Designing a minibinder against a Flexivirga phenazine biosynthesis protein

This site asks one small protein to handle several kinds of chemistry. It mixes aromatic and aliphatic side chains with exposed backbone and charged loops, so a binder has to cover greasy surface without leaving polar groups stranded. The target is a phenazine biosynthesis protein from Flexivirga, possibly one domain of it. All structures and binding effects described here are computed, and none were measured.

Target sequence: MGRLVLEPASTVNRQRRVTLKPGLALIDAYLDVSHEARLNRYQLYDENGAASLWFTDRGRPITVRGRDNLRKHNELSIQVLPDWRWGDVEIHLDDKRRTAWVECTGEGTIQFPGYPWGHYRNSFVHRFEFGDGLIVSTREYTNPLEHMRALRIATPQIRRDWIPEA

Starting binder, 89 residues: MEDEEDEEDEEDEEDKENILLLGITEIANRLVAEKFRKYDNDGEYDVDWIEAMAFYIKTYDKASKLLMKENLTEEEAYKIVKETLKEEE

The two are predicted to dock like this:
């Protein structure tokens, strides 16, 4: 018997609806970073479910669609981010729209071929859409420059630590 | 070393870095879209994030090195990065 629990002293999931727990259970399972849970995350999705990464500026994300592709993605994700962990999780359920928004941080080792291993840390917003007890879609919003910084790729910075006097 | 006696407005330097960031990002987005076009209207479907991210990272790196060190237009840098990626295939 697994106890799916986020440790929030004051969680919004206790609001008015008695039936909000199925969405919360799916989110808790999605955020489980154990090796077995990460490998099997695709099972939380509808057969035709989709996970999208929303960092492009064209308004069209990169999407992994379908359980077979999501399973392959789970396997690749563990290779690239072998020790991933989430933090500072805040969950906001919208039962009427069958959606949820999750703000969190994440960090771990990042490794891509051709680059040194790096320490990667980012802030995330995830949007979940639910249907029939499953995840229909996820959207992941994050700062793509943090990947570049973790891999030591030069990026322009706006720095205003102090403005010198002439 | 580099002695800059600055009456210079740091807002002008900040604007220049913002323009560089936008240019680098646009080159990377454009080339990613071109590479993965066949998977949907916007490079979705049948491509994994990790593979797309690996290509995006490499493309961004090349564009950054060109635009931060060369006096090139965005279009000139795009063409150079595109040719470089072809040579590496």

The binder presents its first helix, a connecting loop and its second helix to the target. Every edit is in the binder, and each round is compared with the baseline, meaning the best design so far.

Round 1. Glu7Asp, Val47Thr and Asp61Glu together are predicted to be neutral. Position 7 has no lasting contact in either form. In the loop, Thr47 makes a backbone hydrogen bond to the target's Thr63, where Val47 only grazed the strand. On the second helix, Glu61 does what Asp61 did, hydrogen bonding to the target's Tyr115 and resting against Ile153, so the longer acid seems to be accommodated. The baseline stays.

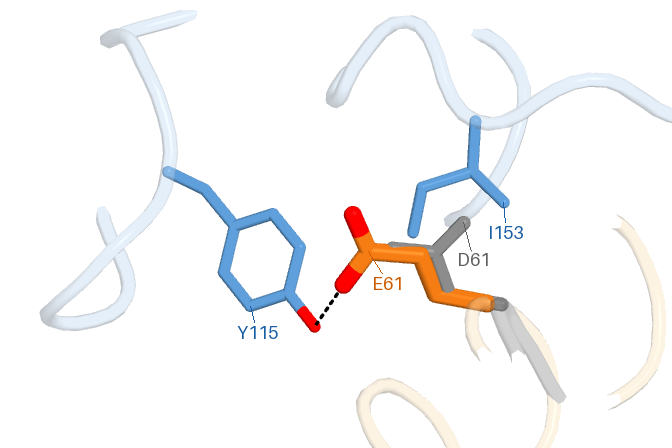
Asp61Glu beside the target's Tyr115 and Ile153, with the old side chain gray, the new one orange and target residues blue. Throughout, dashed lines are the polar contacts of just the one model drawn; some don't hold up in repeat predictions, and the text doesn't count them.

Round 2. The combination of Asp42Gln, Asp48Ala and Ala54Leu is expected to hurt. The variant has no reliable modelled pose, so only the old contacts can guide us. Asp42 had no stable partner, but Asp48, at the end of the loop, hydrogen bonded to the target's His73, which an alanine side chain cannot do. Ala54, on the second helix, sat against the target's Phe112, where leucine may be too large. Either could be responsible, and the edits are dropped.

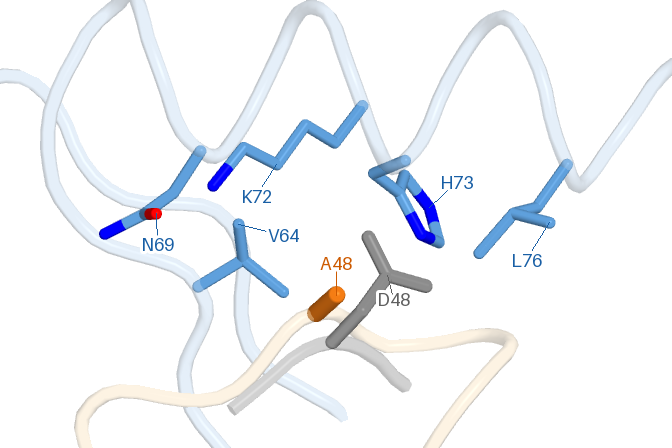
Asp48Ala among the target's Asn69, Lys72, His73 and Leu76.

Round 3. Lys58Ile is predicted to leave binding about the same. Both side chains only skim the target's Tyr115 from the second helix, so the extra hydrophobicity probably has little to bury against. Elsewhere, the binder's Asp15 gains a salt bridge to the target's Arg159 while some packing is lost. The baseline keeps its lysine.

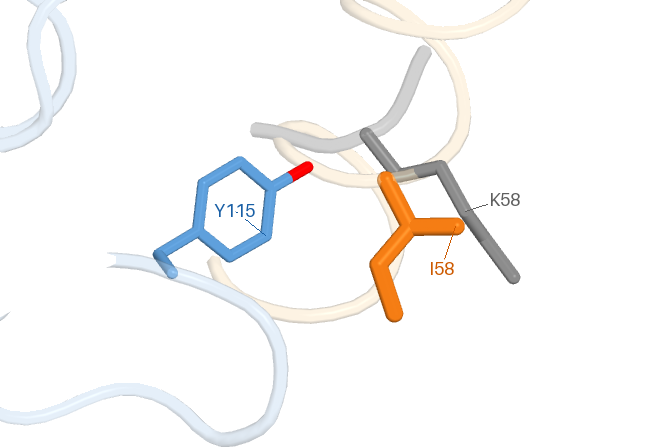
Lys58Ile near the target's Tyr115.

Round 4. With Asp42Ile, Ala54Asp and Tyr56Leu, the binder is predicted to bind more weakly. No trustworthy pose emerges. Aspartate at 54 would put a charge against the target's Phe112, while leucine at 56 removes a ring that lay on the target's Phe55 and Met148. Both are plausible costs, and position 42 had no regular contact to lose. None of the edits is kept.

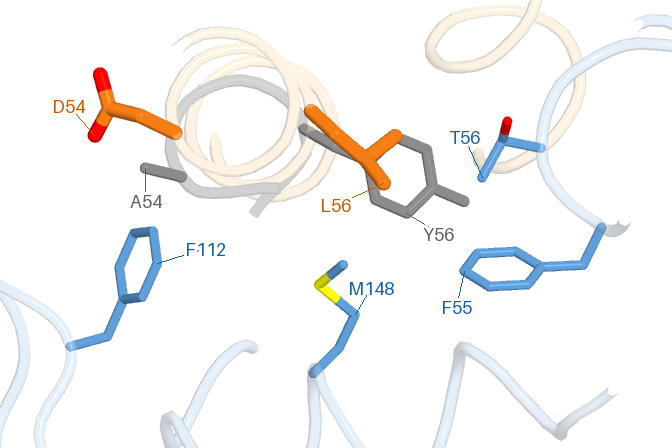
Tyr56Leu and Ala54Asp with the target's Phe55, Thr56, Phe112 and Met148.

Round 5. Tyr60Phe is predicted to be beneficial. This second-helix ring packs against the target's Leu145, Met148, Ile153 and Thr155 both before and after, so the contacts alone don't explain the gain. My inference is that the tyrosine hydroxyl, which had no hydrogen bond to the target, was costly to hold in a mostly nonpolar patch. Phenylalanine supplies the same ring without that cost, and it enters the baseline.

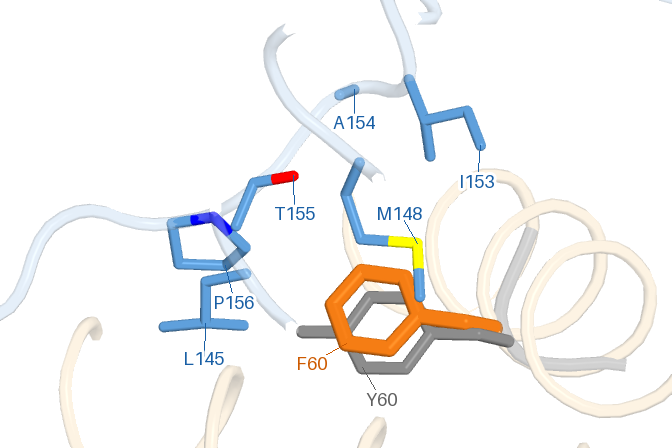
Tyr60Phe against the target's Leu145, Met148, Ile153 and Thr155.

Round 6. Glu17Asn, Asp46Glu, Ile50Tyr and Tyr56Phe are expected to help as a set. At the start of the second helix, Ile50 touched the target's His73, Leu76 and Ser77. Tyr50 keeps those, reaches Val80 and Phe112, and hydrogen bonds to Ser77, so here a tyrosine does find a polar partner. The binder's Trp49 also gains contact with the target's Ala51 and Ser52.

As for the other edits, position 17 shifts from the target's Arg159 to Pro156, Glu46 preserves the salt bridge to Arg65, and Phe56 holds Met148 but leaves Phe55. Tyr50 is a tempting explanation, though its effect is not isolated. All four carry forward.

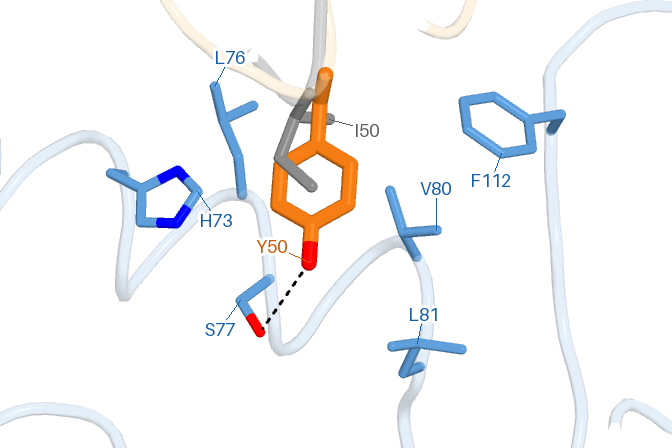
Ile50Tyr with the target's His73, Leu76, Ser77, Val80 and Phe112.

Round 7. Asp40Gln, Glu44Arg and Ala54Pro are predicted to be deleterious. In the loop, Glu44 had a hydrogen bond to the target's Thr63 and a salt bridge to Arg65. Arg44 loses both and sets one positive charge beside another. Gln40 gives up a salt bridge to the target's Arg60. Pro54 still touches the target's Phe112, but proline can distort a helix, which might be why the binder's nearby Trp49 loses backbone hydrogen bonds to the target. The baseline is unchanged.

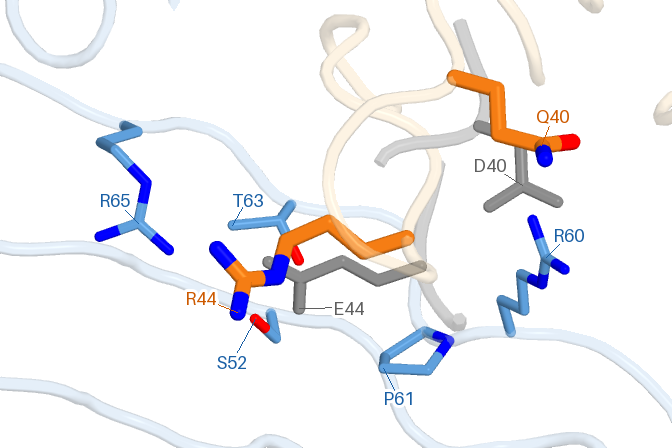
Glu44Arg and Asp40Gln near the target's Arg60, Pro61, Thr63 and Arg65.

Round 8. Val47Ile, Tyr50Leu and Ile57Ala are expected to hurt badly. Without a dependable pose, I can only consider what is removed. Leucine cannot reproduce Tyr50's broad ring or its hydrogen bond to the target's Ser77. Ile57 sat among the target's Phe112, Tyr115, Met148 and Leu151, where alanine would probably leave a cavity. Val47 was bonding to the target's Thr63 through its backbone, which isoleucine could in principle still do. The set is discarded.

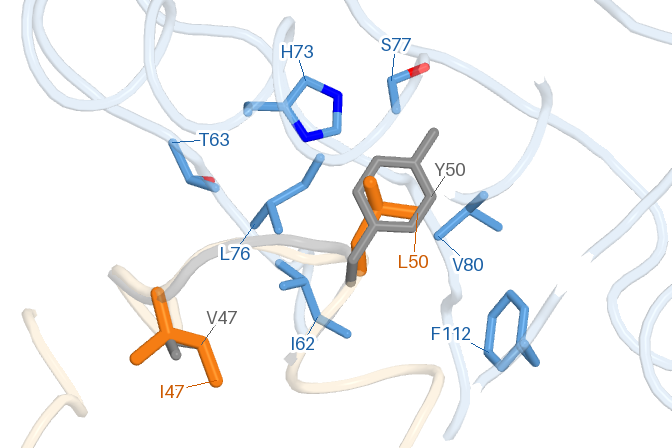
Tyr50Leu and Val47Ile with the target's Ile62, Thr63, His73, Ser77 and Phe112.

Round 9. After Asn17Val, Leu21Val and Asp48Leu, the design is predicted to bind much more weakly. Leu48 loses the hydrogen bond to the target's His73 and the packing on His73 and Leu76, touching Asn69 instead. On the first helix, Val17 stays on the target's Pro156, as does Val21, but the latter no longer reaches Leu145 or Ile158. Asp48 has now been replaced in two unfavorable sets, which suggests its polar contact matters without proving it. The baseline stands.

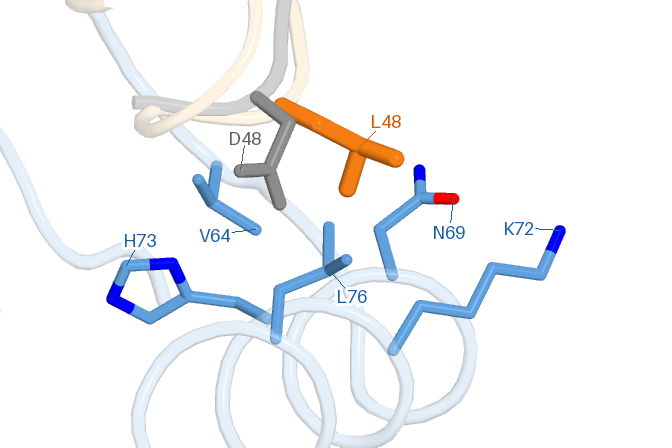
Asp48Leu beside the target's Asn69, His73 and Leu76.

Round 10. Glu14Asn with Lys58Arg is predicted to bind more tightly. On the first helix, Glu14 lay against the target's Arg159 but also close to the negative Asp161. Neutral Asn14 removes that like-charge pairing, hydrogen bonds to the backbone of Arg159, and packs on Ile158 and Trp162. The binder's Glu10 picks up a salt bridge to Arg159 as well. Arg58 remains at the fringe of the target's Tyr115, so position 14 is the likelier source of the gain. Both edits are kept.

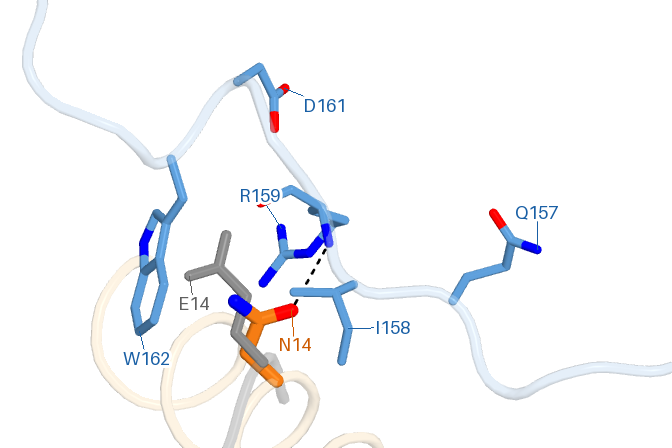
Glu14Asn with the target's Ile158, Arg159, Asp161 and Trp162.

Round 11. Leu22Glu, Asn29Glu and Asp40Leu are together predicted to be beneficial. Asn29, on the first helix, simply rested on the target's Asp57. The longer Glu29 hydrogen bonds to the target's Thr56 and the backbone of Gly59 and packs against Arg58, which may offset having Asp57's charge nearby. Position 22 has no consistent contact before or after. Leu40 gives up the salt bridge to the target's Arg60, and the binder's Tyr50 loses its bond to Ser77, so neither seems indispensable. This becomes the baseline.

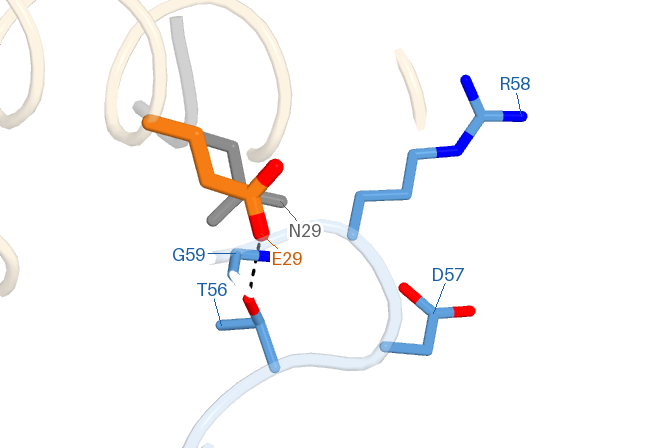
Asn29Glu along the target's Thr56, Asp57, Arg58 and Gly59.

Round 12. Asn14Arg, Leu40Val, Tyr50Lys and Met53Val are predicted to be strongly deleterious. The variant has no credible pose. Lysine would replace Tyr50's ring with a charged chain near the target's Leu76, Val80 and Phe112. Valine is shorter and less suited to a helix than Met53, which reached the target's Phe55 and Phe112. Arg14 would bring positive charge toward the target's Arg159, while Leu40 had little contact to lose. The causes cannot be separated, and nothing is kept.

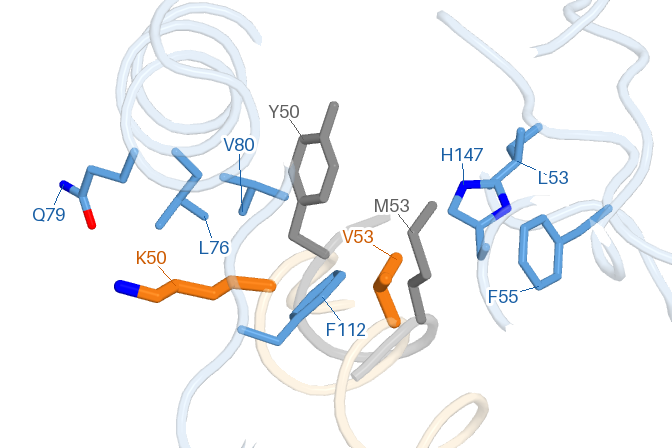
Tyr50Lys and Met53Val laid onto the earlier design's pose, with the target's Phe55, Leu76, Val80 and Phe112.

Round 13. Asn18Ala, Ile19Arg and Thr59Ala are expected to help. The contacts don't say why: position 18 only brushes the target's Ile158, and positions 19 and 59 have no lasting partners in either version. All three lie in helices, and each new residue favors a helix more than the old one, so a steadier binder fold is one possibility. The three join the baseline.

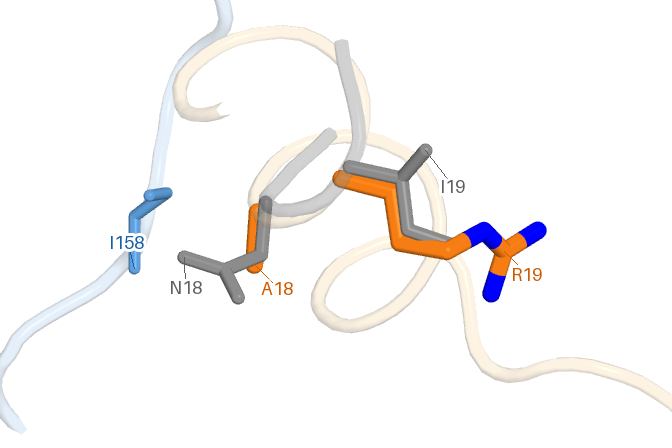
Asn18Ala and Ile19Arg with the target's Ile158.

Round 14. A design carrying Asn14Gln, Glu44Asp and Ala52Lys is predicted to bind more weakly. Gln14 keeps the backbone hydrogen bond to the target's Arg159 and adds packing, and Lys52 touches the target's Ile62 as Ala52 did. The conspicuous loss is at 44, where aspartate no longer holds the target's Pro61, Thr63 or Arg65. The binder's Tyr45 also loses its backbone bond to Pro61. This suggests position 44 needs reach as well as negative charge, though lysine beside Ile62 could contribute. The edits are dropped.

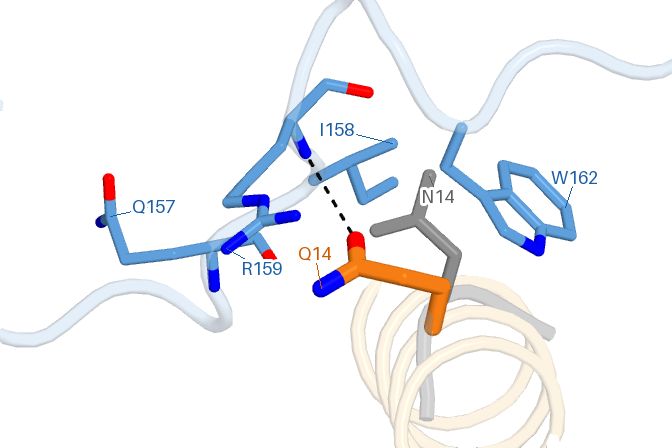
Asn14Gln near the target's Ile158, Arg159 and Trp162.

Round 15. Val47Tyr, Ala54Phe and Asp61Leu are expected to hurt severely. No pose can be assigned with confidence. Tyrosine might crowd the backbone pairing of position 47 with the target's Thr63, and phenylalanine at 54 might collide with the target's Phe112. Leucine at 61 cannot make the side-chain hydrogen bond to the target's Tyr115 that both aspartate and glutamate allowed. The baseline is retained.

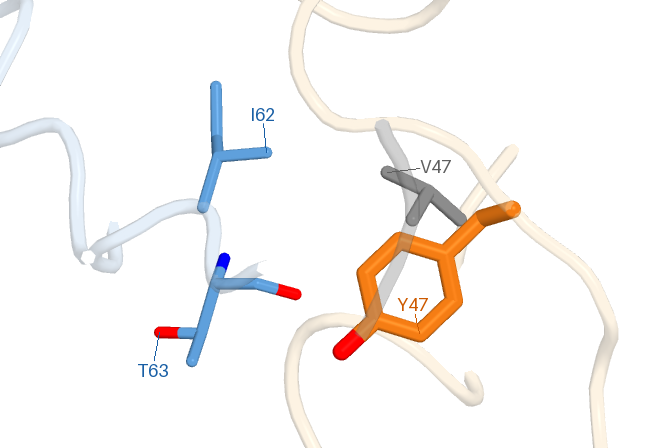
Val47Tyr laid onto the earlier design's pose, beside the target's Ile62 and Thr63.

Round 16. Ser64Trp alone is predicted to weaken binding greatly. Position 64, on the second helix, keeps a hydrogen bond to the backbone of the target's Ala154 and now packs on that residue too. However, the binder's Met68, one turn along, loses its hold on the target's Ala154, Thr155 and Pro156. The bulky indole probably props the end of the helix away from the target. Serine stays.

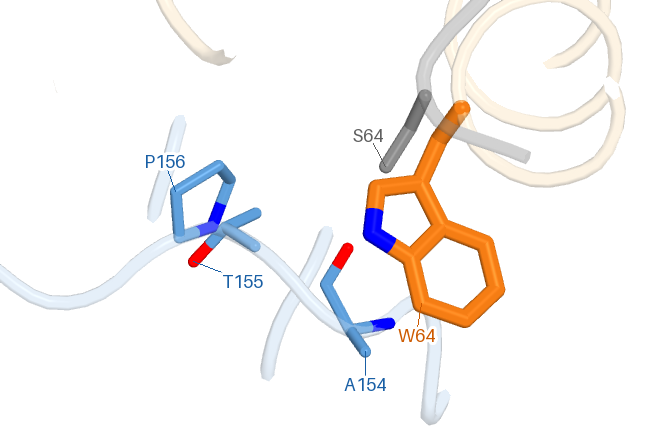
Ser64Trp against the target's Ala154, Thr155 and Pro156.

Round 17. Phe60Asn is predicted to be highly deleterious. Phe60 covered the target's Met148, Ile153 and Thr155, whereas Asn60 touches only Met148. A small polar amide probably leaves this greasy patch underfilled, which agrees with the preference for phenylalanine over tyrosine in round 5. Phenylalanine stays.

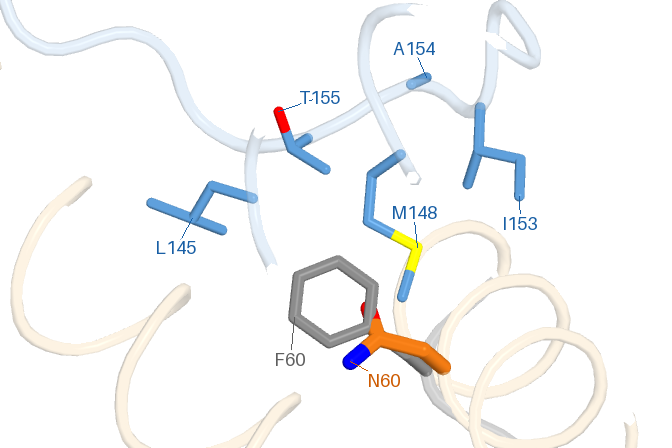
Phe60Asn with the target's Met148, Ile153 and Thr155.

The best design overall is the one from round 13, which carries the edits of rounds 5, 6, 10, 11 and 13. It is predicted to bind much more tightly than the start, with a confidently modelled interface.

Final binder: MEDEEDEEDEEDENDKNARLLEGITEIAERLVAEKFRKYLNDGEYEVDWYEAMAFFIRAFDKASKLLMKENLTEEEAYKIVKETLKEEE

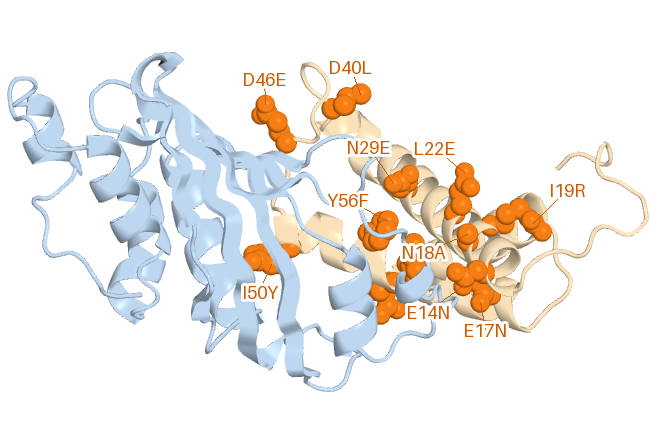
The final complex, with the target pale blue, the binder pale orange and side chains that differ from the start as orange spheres.

So what does this target want? The predictions favor a hydrophobic face on the binder's second helix. Trp49 sits among the target's Leu53, Ile62 and His73, Tyr50 spans His73 to Phe112, and Met53, Phe56 and Ile57 cover the patch around Phe55, Phe112 and Met148. Single edits give the firmest evidence, favoring a nonpolar ring at binder position 60 and serine over a bulky residue at 64, where Met68 needs to reach the target. Alanine also looks safest at 54, although it was never changed alone.

Around that face, the predictions favor polar groups that fit their partners, on evidence from grouped edits. The binder's loop pairs its backbone with the target's Pro61 and Thr63, with Glu44 reaching Arg65 and Asp48 bonding to His73. An acid at binder position 61 suits the target's Tyr115. On the first helix, a neutral amide at 14 meets the backbone of the target's Arg159, Leu21 covers Pro156, and Glu29 engages the loop from Thr56 to Gly59. The changes to avoid are shrinking or charging the hydrophobic face, adding bulk at 54 or 64, shortening or reversing the charge of Glu44, and making positions 48 or 61 nonpolar.